Client: The target is the reductase component of 4-nitrophenol 4-monooxygenase/4-nitrocatechol 2-monooxygenase from Actinomycetes.

Target sequence: MTATPGLGNPQLASPDLLRSVFRQHAAGVAVITAQGCRPVGFTATSLTSVSAEPPVISFGVGLGSSSWPVLAESEHVGVHILGEHQQELAATFARSGAERFGAPTRWYEGPHGVPVLEGVLAWLVCRVVARVPAGDHRIVLAEAVVGDPSGAGRPLLYHQGRFNALRD

Starting nanobody: EVQLLESGGGEVQPGGSLRLSCAASGFTYDWLLESWYRQAPGKQREWVSVILRSGVTHYAESVKGRFTISRDNAKNTLYLQMSSLRAEDTAVYYCAKVPKGDTGKRKNYWGQGTLVTVKP

Co-folded model of the target and the binder:
Amino acid sequence: MTATPGLGNPQLASPDLLRSVFRQHAAGVAVITAQGCRPVGFTATSLTSVSAEPPVISFGVGLGSSSWPVLAESEHVGVHILGEHQQELAATFARSGAERFGAPTRWYEGPHGVPVLEGVLAWLVCRVVARVPAGDHRIVLAEAVVGDPSGAGRPLLYHQGRFNALRD
Amino acid sequence: EVQLLESGGGEVQPGGSLRLSCAASGFTYDWLLESWYRQAPGKQREWVSVILRSGVTHYAESVKGRFTISRDNAKNTLYLQMSSLRAEDTAVYYCAKVPKGDTGKRKNYWGQGTLVTVKP
């Protein structure tokens, strides 16, 4: 009788199963920004390109996020693709209670008054089209209206619960 | 240090036109983007328009089709051509520019503003 390596361990769906499966899913790291009375933003690994015609993207945001009260009312958002050397920026925008737009974060007011973060590989300013209920989250759909793809460097990645980079 | 100075504001009747200018003096950066904002009394400053380094332009929905942003790189001057003006366009208009590259902590350079009044 031969042992079959990698036979697997099927399980019923649960939050733990979902987390375990998605630890295997490599993702790019983005930061989403918006302008309320003060700027807000958060780190996202759920950014997806949805459509080219019209140019639509999506991301998830939790209803408990400190950014959600502003995002719920925002007409425009900023989307930032982080470079491999921006792990601290990603961590700052993921950490509860952080002063995300204070030093050392470098940013400026961009198109539509949306906060734009410096040093990123690319950014978009997008118009929100829909906020779709998804459990304790919303999926935000937004149409890209202006951006800059011309940043230098390689992307920041997220895999196995850790920041990573492309291999040389 | 760079200084931005707006001019061209004034009083107009509804439906009228004005052209605003924003001249930069002193050391001039290669600008990443150049924008117009406005602030009516008692209201928050609102974004109006942008021209990117590439020449691409965008407008707030409230001014689209009535306002045109442009620039003259040789004169280092940004323009806003305003037409079909309405009472709700009454505001102080500011130009704002973001340099390409690192210039310290402050990223948006702002002018002092020029008043546009559209009579009721």
């Amino acid at each position: 009788m031969t042992a079959t390596p990698g036979l697997g361990n099927p399980q019923l769906a649960s939050p733990d199963l979902l987390r375990s499966v998605f630890r295997q899913h490599a993702a790019g790291v983005a930061v989403i920004t918006a302008q309320g009375c003060r700027p807000v933003g958060f780190t996202a690994t759920s950014l997806t390109s949805v459509s080219a015609e019209p140019p639509v993207i999506s991301f998830g945001v939790g209803l408990g996020s400190s950014s959600w009260p502003v995002l719920a009312e925002s007409e425009h958002v900023g989307v930032h693709i982080l470079g491999e050397h921006q792990q601290e920026l990603a961590a700052t925008f993921a950490r509860s209670g952080a002063e995300r737009f204070g030093a050392p974060t470098r940013w400026y007011e961009g198109p539509h008054g949306v906060p734009v973060l410096e040093g990123v590989l690319a950014w978009l300013v997008c118009r929100v089209v829909a906020r779709v209920p998804a459990g304790d989250h919303r999926i935000v759909l937004a149409e890209a209206v202006v951006g800059d793809p011309s940043g230098a460097g390689r992307p920041l990645l997220y895999h196995q619960g850790r920041f990573n980079a492309l291999r040389d | 240090e760079v200084q931005l100075l707006e001019s061209g504001g004034g009083e107009v009747q509804p439906g009228g036109s004005l052209r605003l200018s924003c001249a930069a003096s002193g050391f001039t950066y290669d600008w990443l983007l150049e924008s117009w904002y406005r602030q009516a009394p008692g209201k928050q400053r609102e974004w109006v328009s942008v021209i990117l380094r590439s020449g691409v332009t965008h407008y707030a929905e409230s001014v689209k089709g009535r306002f045109t942003i442009s620039r003259d790189n040789a004169k280092n001057t940004l323009y806003l051509q305003m037409s079909s003006l309405r009472a709700e366009d009454t505001a102080v208009y500011y130009c704002a520019k973001v340099p390409k590259g690192d210039t310290g902590k402050r990223k948006n350079y702002w002018g002092q503003g020029t008043l546009v009044t559209v009579k009721p």

Consultant: All the structures and effects I describe are computed predictions, untested by experiment.

Client: Numbering each chain sequentially, is binding preserved when the binder's CDR3 carries Asn108 to His?

Consultant: No, predicted binding is greatly reduced. Asn108 rests against target Tyr108 and Glu109 and hydrogen-bonds to the Glu109 backbone. With histidine, the binder cannot be placed reliably, perhaps because a ring cannot reproduce the fit of the small amide.

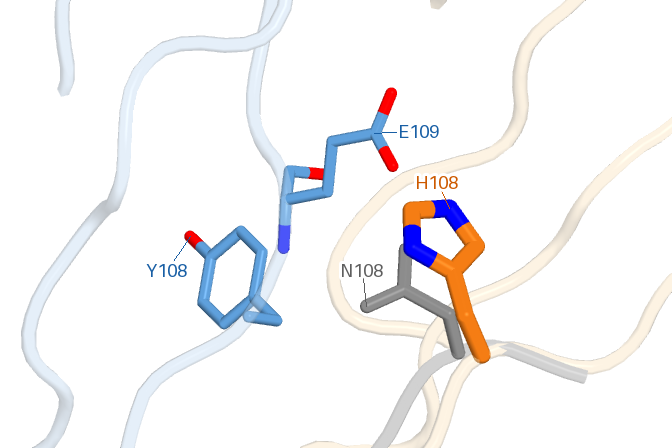
Binder Asn108 to His beside target Tyr108 and Glu109, with the old side chain gray, the new one orange and target residues blue. These views use one predicted model apiece and draw its polar contacts as dashes; the discussion ignores those that don't recur across predictions.

Client: What consequence does Asn108 to Trp have?

Consultant: Predicted binding becomes much weaker. Again no dependable complex emerges. The bulky indole probably cannot fit where asparagine reaches the backbone of target Glu109.

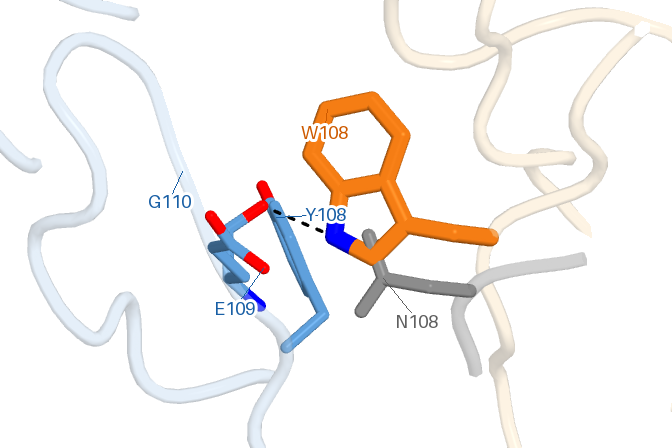
Binder Asn108 to Trp, with target Tyr108, Glu109 and Gly110.

Client: Does the Lys107 to Leu mutant, also in CDR3, lose or gain affinity?

Consultant: It gains predicted affinity and becomes the parent sequence. Lysine forms a salt bridge with target Glu118, but also sits near the positive charge of target Arg106. Leucine instead lies against target Arg106, Trp107 and Tyr108, while binder Tyr37 gains contact with target Glu109. Relief of repulsion and added nonpolar contact seem to outweigh the lost salt bridge.

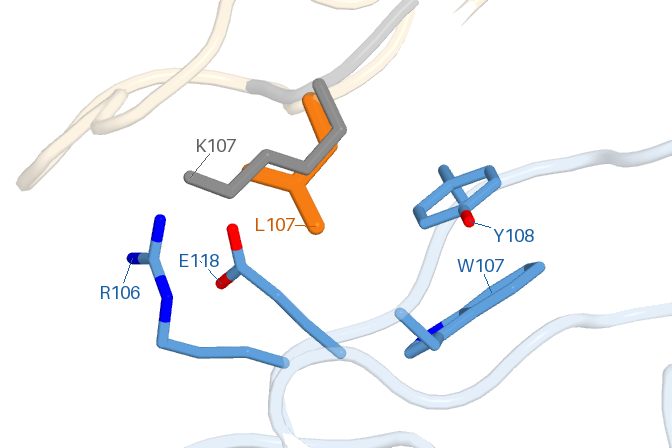
Binder Lys107 to Leu, with target Arg106, Trp107, Tyr108 and Glu118.

Client: Is binding preserved with Asn108 to Ser on this new parent sequence?

Consultant: No, it is predicted to fall sharply, leaving no trustworthy binding geometry. Serine is polar but may be too short to reach the target Glu109 backbone. Since both smaller and larger replacements suffer, asparagine's particular length and amide appear to matter.

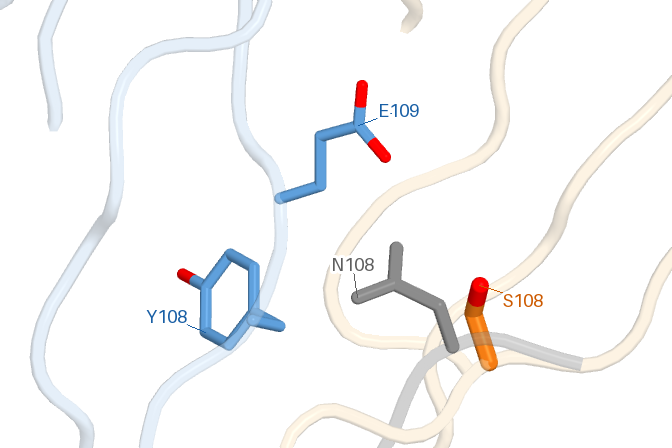
Binder Asn108 to Ser, with target Tyr108 and Glu109.

Client: What does the framework mutation Trp47 to Val do?

Consultant: Modelled binding becomes much weaker. Trp47 covers target Pro111 and His112, whereas the valine mutant has no convincing placement. Proline stacks well on aromatic faces, and valine presumably offers too little surface.

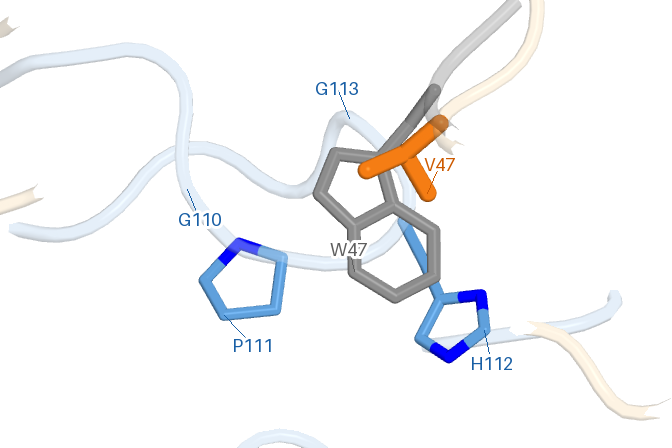
Binder Trp47 to Val, with target Gly110, Pro111, His112 and Gly113.

Client: Does Trp47 to His lose or gain affinity?

Consultant: It loses a great deal of predicted affinity. Histidine still meets target Pro111 and His112, and even adds a hydrogen bond to the His112 backbone, so the contacts alone do not explain the loss. Both replacements suggest a need for tryptophan's broad, largely nonpolar face.

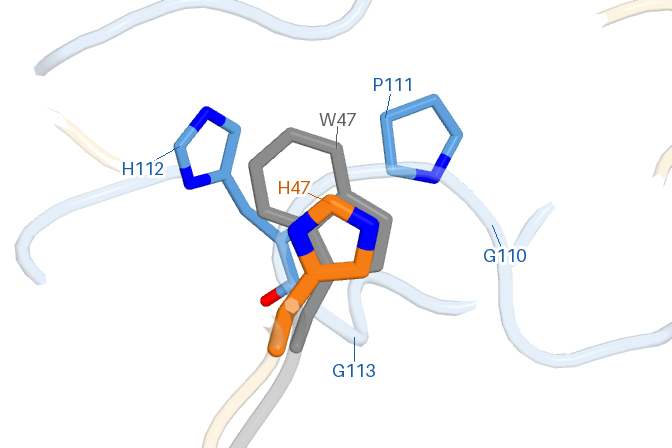
Binder Trp47 to His, with target Gly110, Pro111, His112 and Gly113.

Client: Back in CDR3, is binding preserved with Leu107 to Val?

Consultant: No, it is expected to be far weaker. Leucine spans target Arg106, Trp107 and Tyr108, but valine only grazes Trp107. Binder Leu32 gains contact with target Tyr108, while binder Tyr37 loses target Glu109. Valine, one carbon shorter, probably lacks the reach.

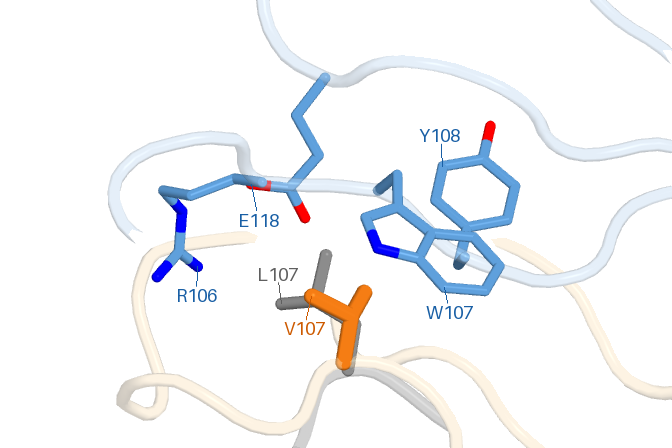
Binder Leu107 to Val, with target Arg106, Trp107, Tyr108 and Glu118.

Client: What is the consequence of Leu107 to Trp?

Consultant: Predicted binding becomes weaker. Tryptophan touches the same target residues as leucine, and binder Tyr37 gains a hydrogen bond to the target Glu109 backbone. These contacts give no clear reason for the decline, though the larger ring may fit less comfortably.

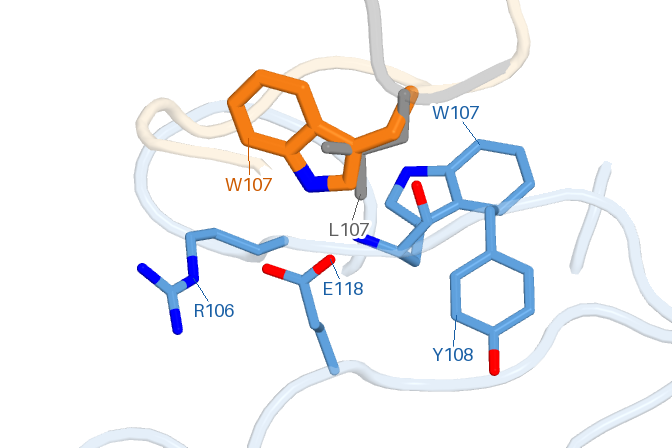
Binder Leu107 to Trp, with target Arg106, Trp107, Tyr108 and Glu118.

Client: Does Lys105 to Tyr in CDR3 lose or gain affinity relative to the parent sequence?

Consultant: It gains affinity in the predictions and is carried forward. Lysine has no lasting contact with the target. Tyrosine settles against target Ala103, Pro104 and Arg106, and its backbone hydrogen-bonds to that of target Trp107, although binder Tyr37 loses contact with target Glu109. The ring may steady CDR3 against the target loop, helping the backbones pair.

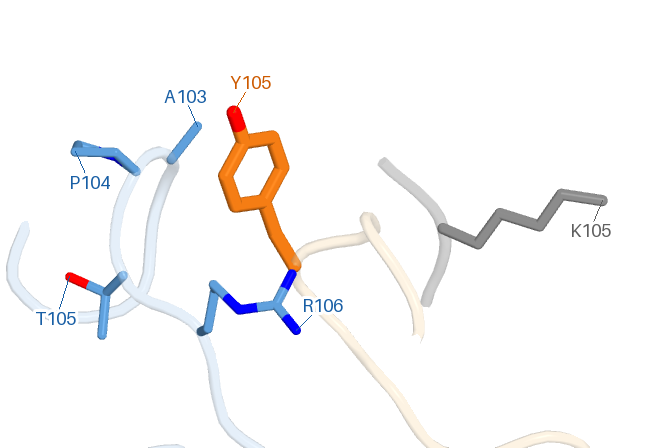
Binder Lys105 to Tyr, with the old binder overlaid on the new pose beside target Ala103, Pro104, Thr105 and Arg106.

Client: Is binding preserved in the Leu107 to Phe mutant?

Consultant: No, computed binding drops steeply. In this parent sequence, Leu107 pairs its backbone with target Trp107 and contacts that residue, Tyr108 and Glu118. Phenylalanine leaves the binder's position uncertain. Being hydrophobic is apparently not enough, and leucine's size and shape seem to count.

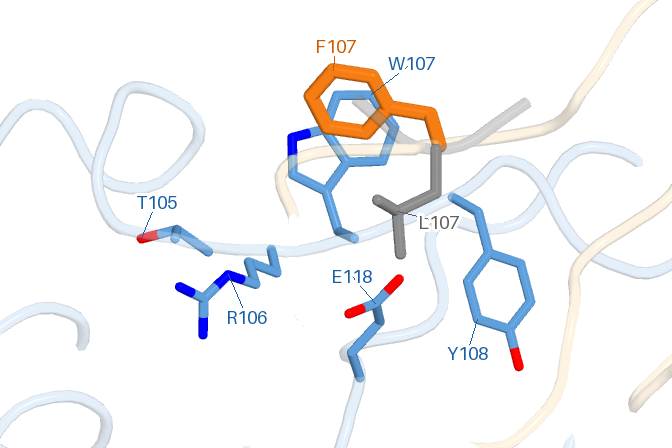
Binder Leu107 to Phe, with target Thr105, Arg106, Trp107, Tyr108 and Glu118.

Client: How does Tyr105 to Arg affect binding?

Consultant: It becomes weaker in the model. Arginine only brushes target Thr105, Arg106 and Trp107, giving up tyrosine's packing and backbone pairing. Binder Asp102 and Thr103 lose their backbone hydrogen bonds to target Arg106, and binder Leu107 stops packing against target Trp107. New hydrogen bonds from binder Tyr37 to target Glu109 and binder Gly101 to target Arg106 apparently cannot compensate. Like lysine, arginine is flexible and positive, probably a poor match beside a target arginine.

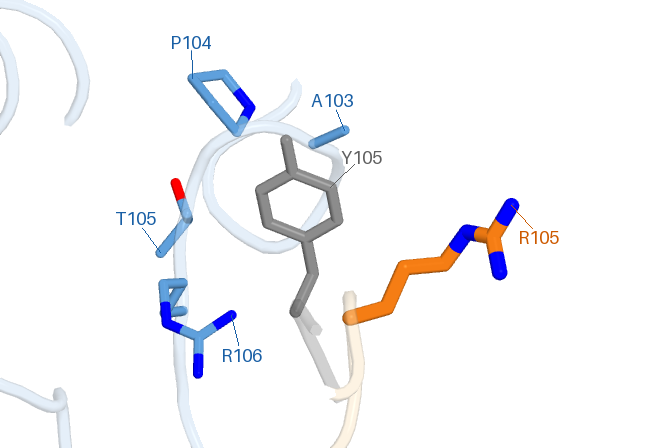
Binder Tyr105 to Arg, with target Ala103, Pro104, Thr105 and Arg106.

Client: Does Thr103 to Ser in CDR3 lose or gain affinity?

Consultant: Neither, as predicted affinity is about the same, and the parent sequence keeps threonine. Both residues hydrogen-bond to target Arg106 through the backbone, so threonine's extra methyl group seems to contribute little.

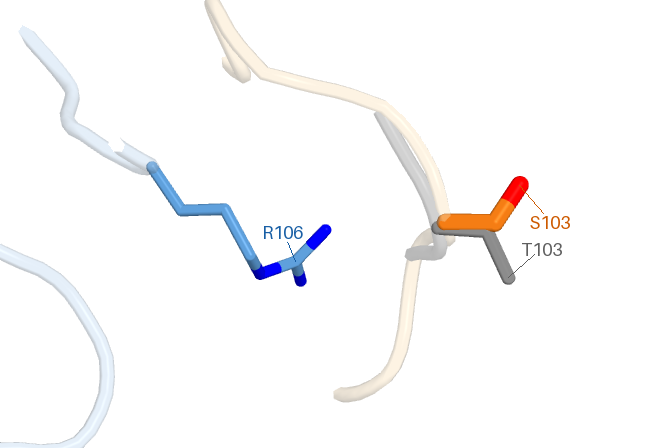
Binder Thr103 to Ser, with target Arg106.

Client: Is binding preserved with the neighbouring mutation, Asp102 to Gly?

Consultant: It is preserved and improved in the predictions, so this mutant becomes the parent sequence. Glycine keeps the backbone hydrogen bond to target Arg106, while binder Thr103 loses its own. The contacts do not account for the gain, but glycine may let the loop turn with less strain.

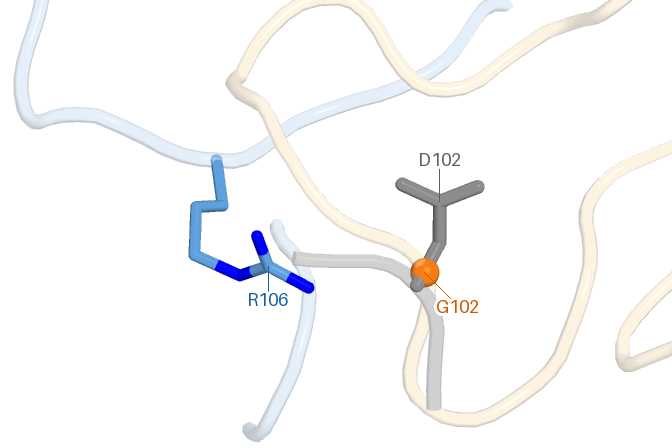
Binder Asp102 to Gly, with target Arg106.

Client: What consequence does Gly104 to Pro have in the same loop?

Consultant: Predicted binding becomes much weaker. Glycine's backbone hydrogen-bonds to target Arg106, which proline hardly reaches, and binder Tyr105 also loses its contact with that arginine. Proline restricts backbone angles and probably distorts the turn.

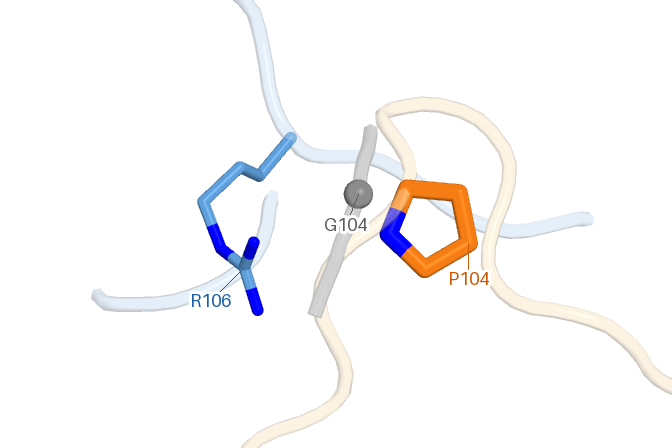
Binder Gly104 to Pro, with target Arg106.

Client: With binder Tyr105 and Gly102 now present, does Leu107 to Trp lose or gain affinity?

Consultant: It loses predicted affinity, this time by a large margin. Tryptophan keeps the backbone pairing and the contacts with target Arg106 and Glu118, and adds a hydrogen bond to Glu118. However, packing against target Trp107 and Tyr108 disappears, as does the hydrogen bond from binder Gly104 to target Arg106. The bulky ring plausibly displaces the loop.

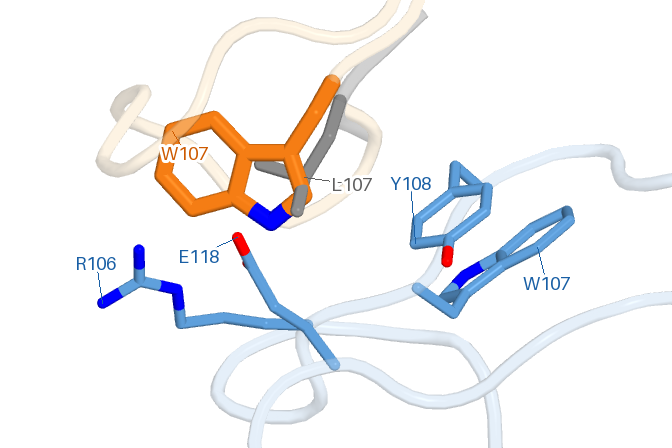
Binder Leu107 to Trp, with target Arg106, Trp107, Tyr108 and Glu118.

Client: Which design is best overall?

Consultant: The one combining Lys107 to Leu, Lys105 to Tyr and Asp102 to Gly. It is predicted to bind far better than the starting nanobody, with a confidently modelled interface.

Its sequence: EVQLLESGGGEVQPGGSLRLSCAASGFTYDWLLESWYRQAPGKQREWVSVILRSGVTHYAESVKGRFTISRDNAKNTLYLQMSSLRAEDTAVYYCAKVPKGGTGYRLNYWGQGTLVTVKP

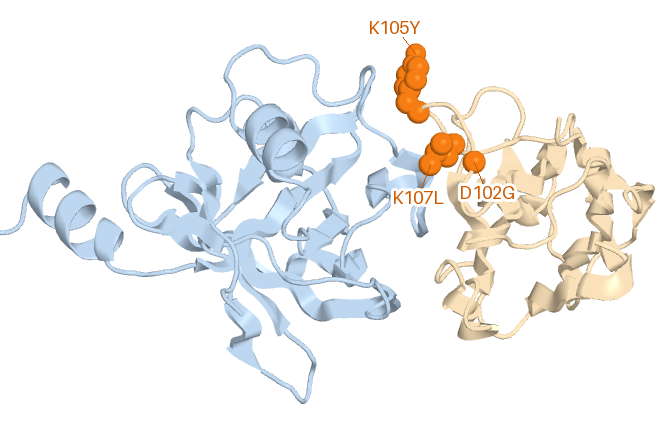
The whole final complex, with the target pale blue, the binder pale orange and side chains that differ from the start as orange spheres.

Client: What does this target want from a binder?

Consultant: The predictions favor a CDR3 that follows the target from Arg106 to Glu109 and pairs with the backbone of its Trp107. On the binder, that means an aromatic tyrosine at 105, a medium-sized aliphatic leucine at 107 and asparagine's amide at 108. Glycines at 102 and 104 offer backbone hydrogen bonds to target Arg106, while position 103 accepts threonine or serine.

In the framework, they favor the broad ring of Trp47 over target Pro111 and His112. Binder Arg45 also forms a salt bridge with target Glu109, and binder His58 lies against target Val145 and Val146, though no mutant tests either.

They disfavor positive side chains at binder positions 105 and 107, shorter or aromatic ones at 107, proline at 104, smaller residues at 47 and the replacements tried at 108. An extra hydrogen bond is no guarantee of better predicted binding when the side chain's size and shape change too.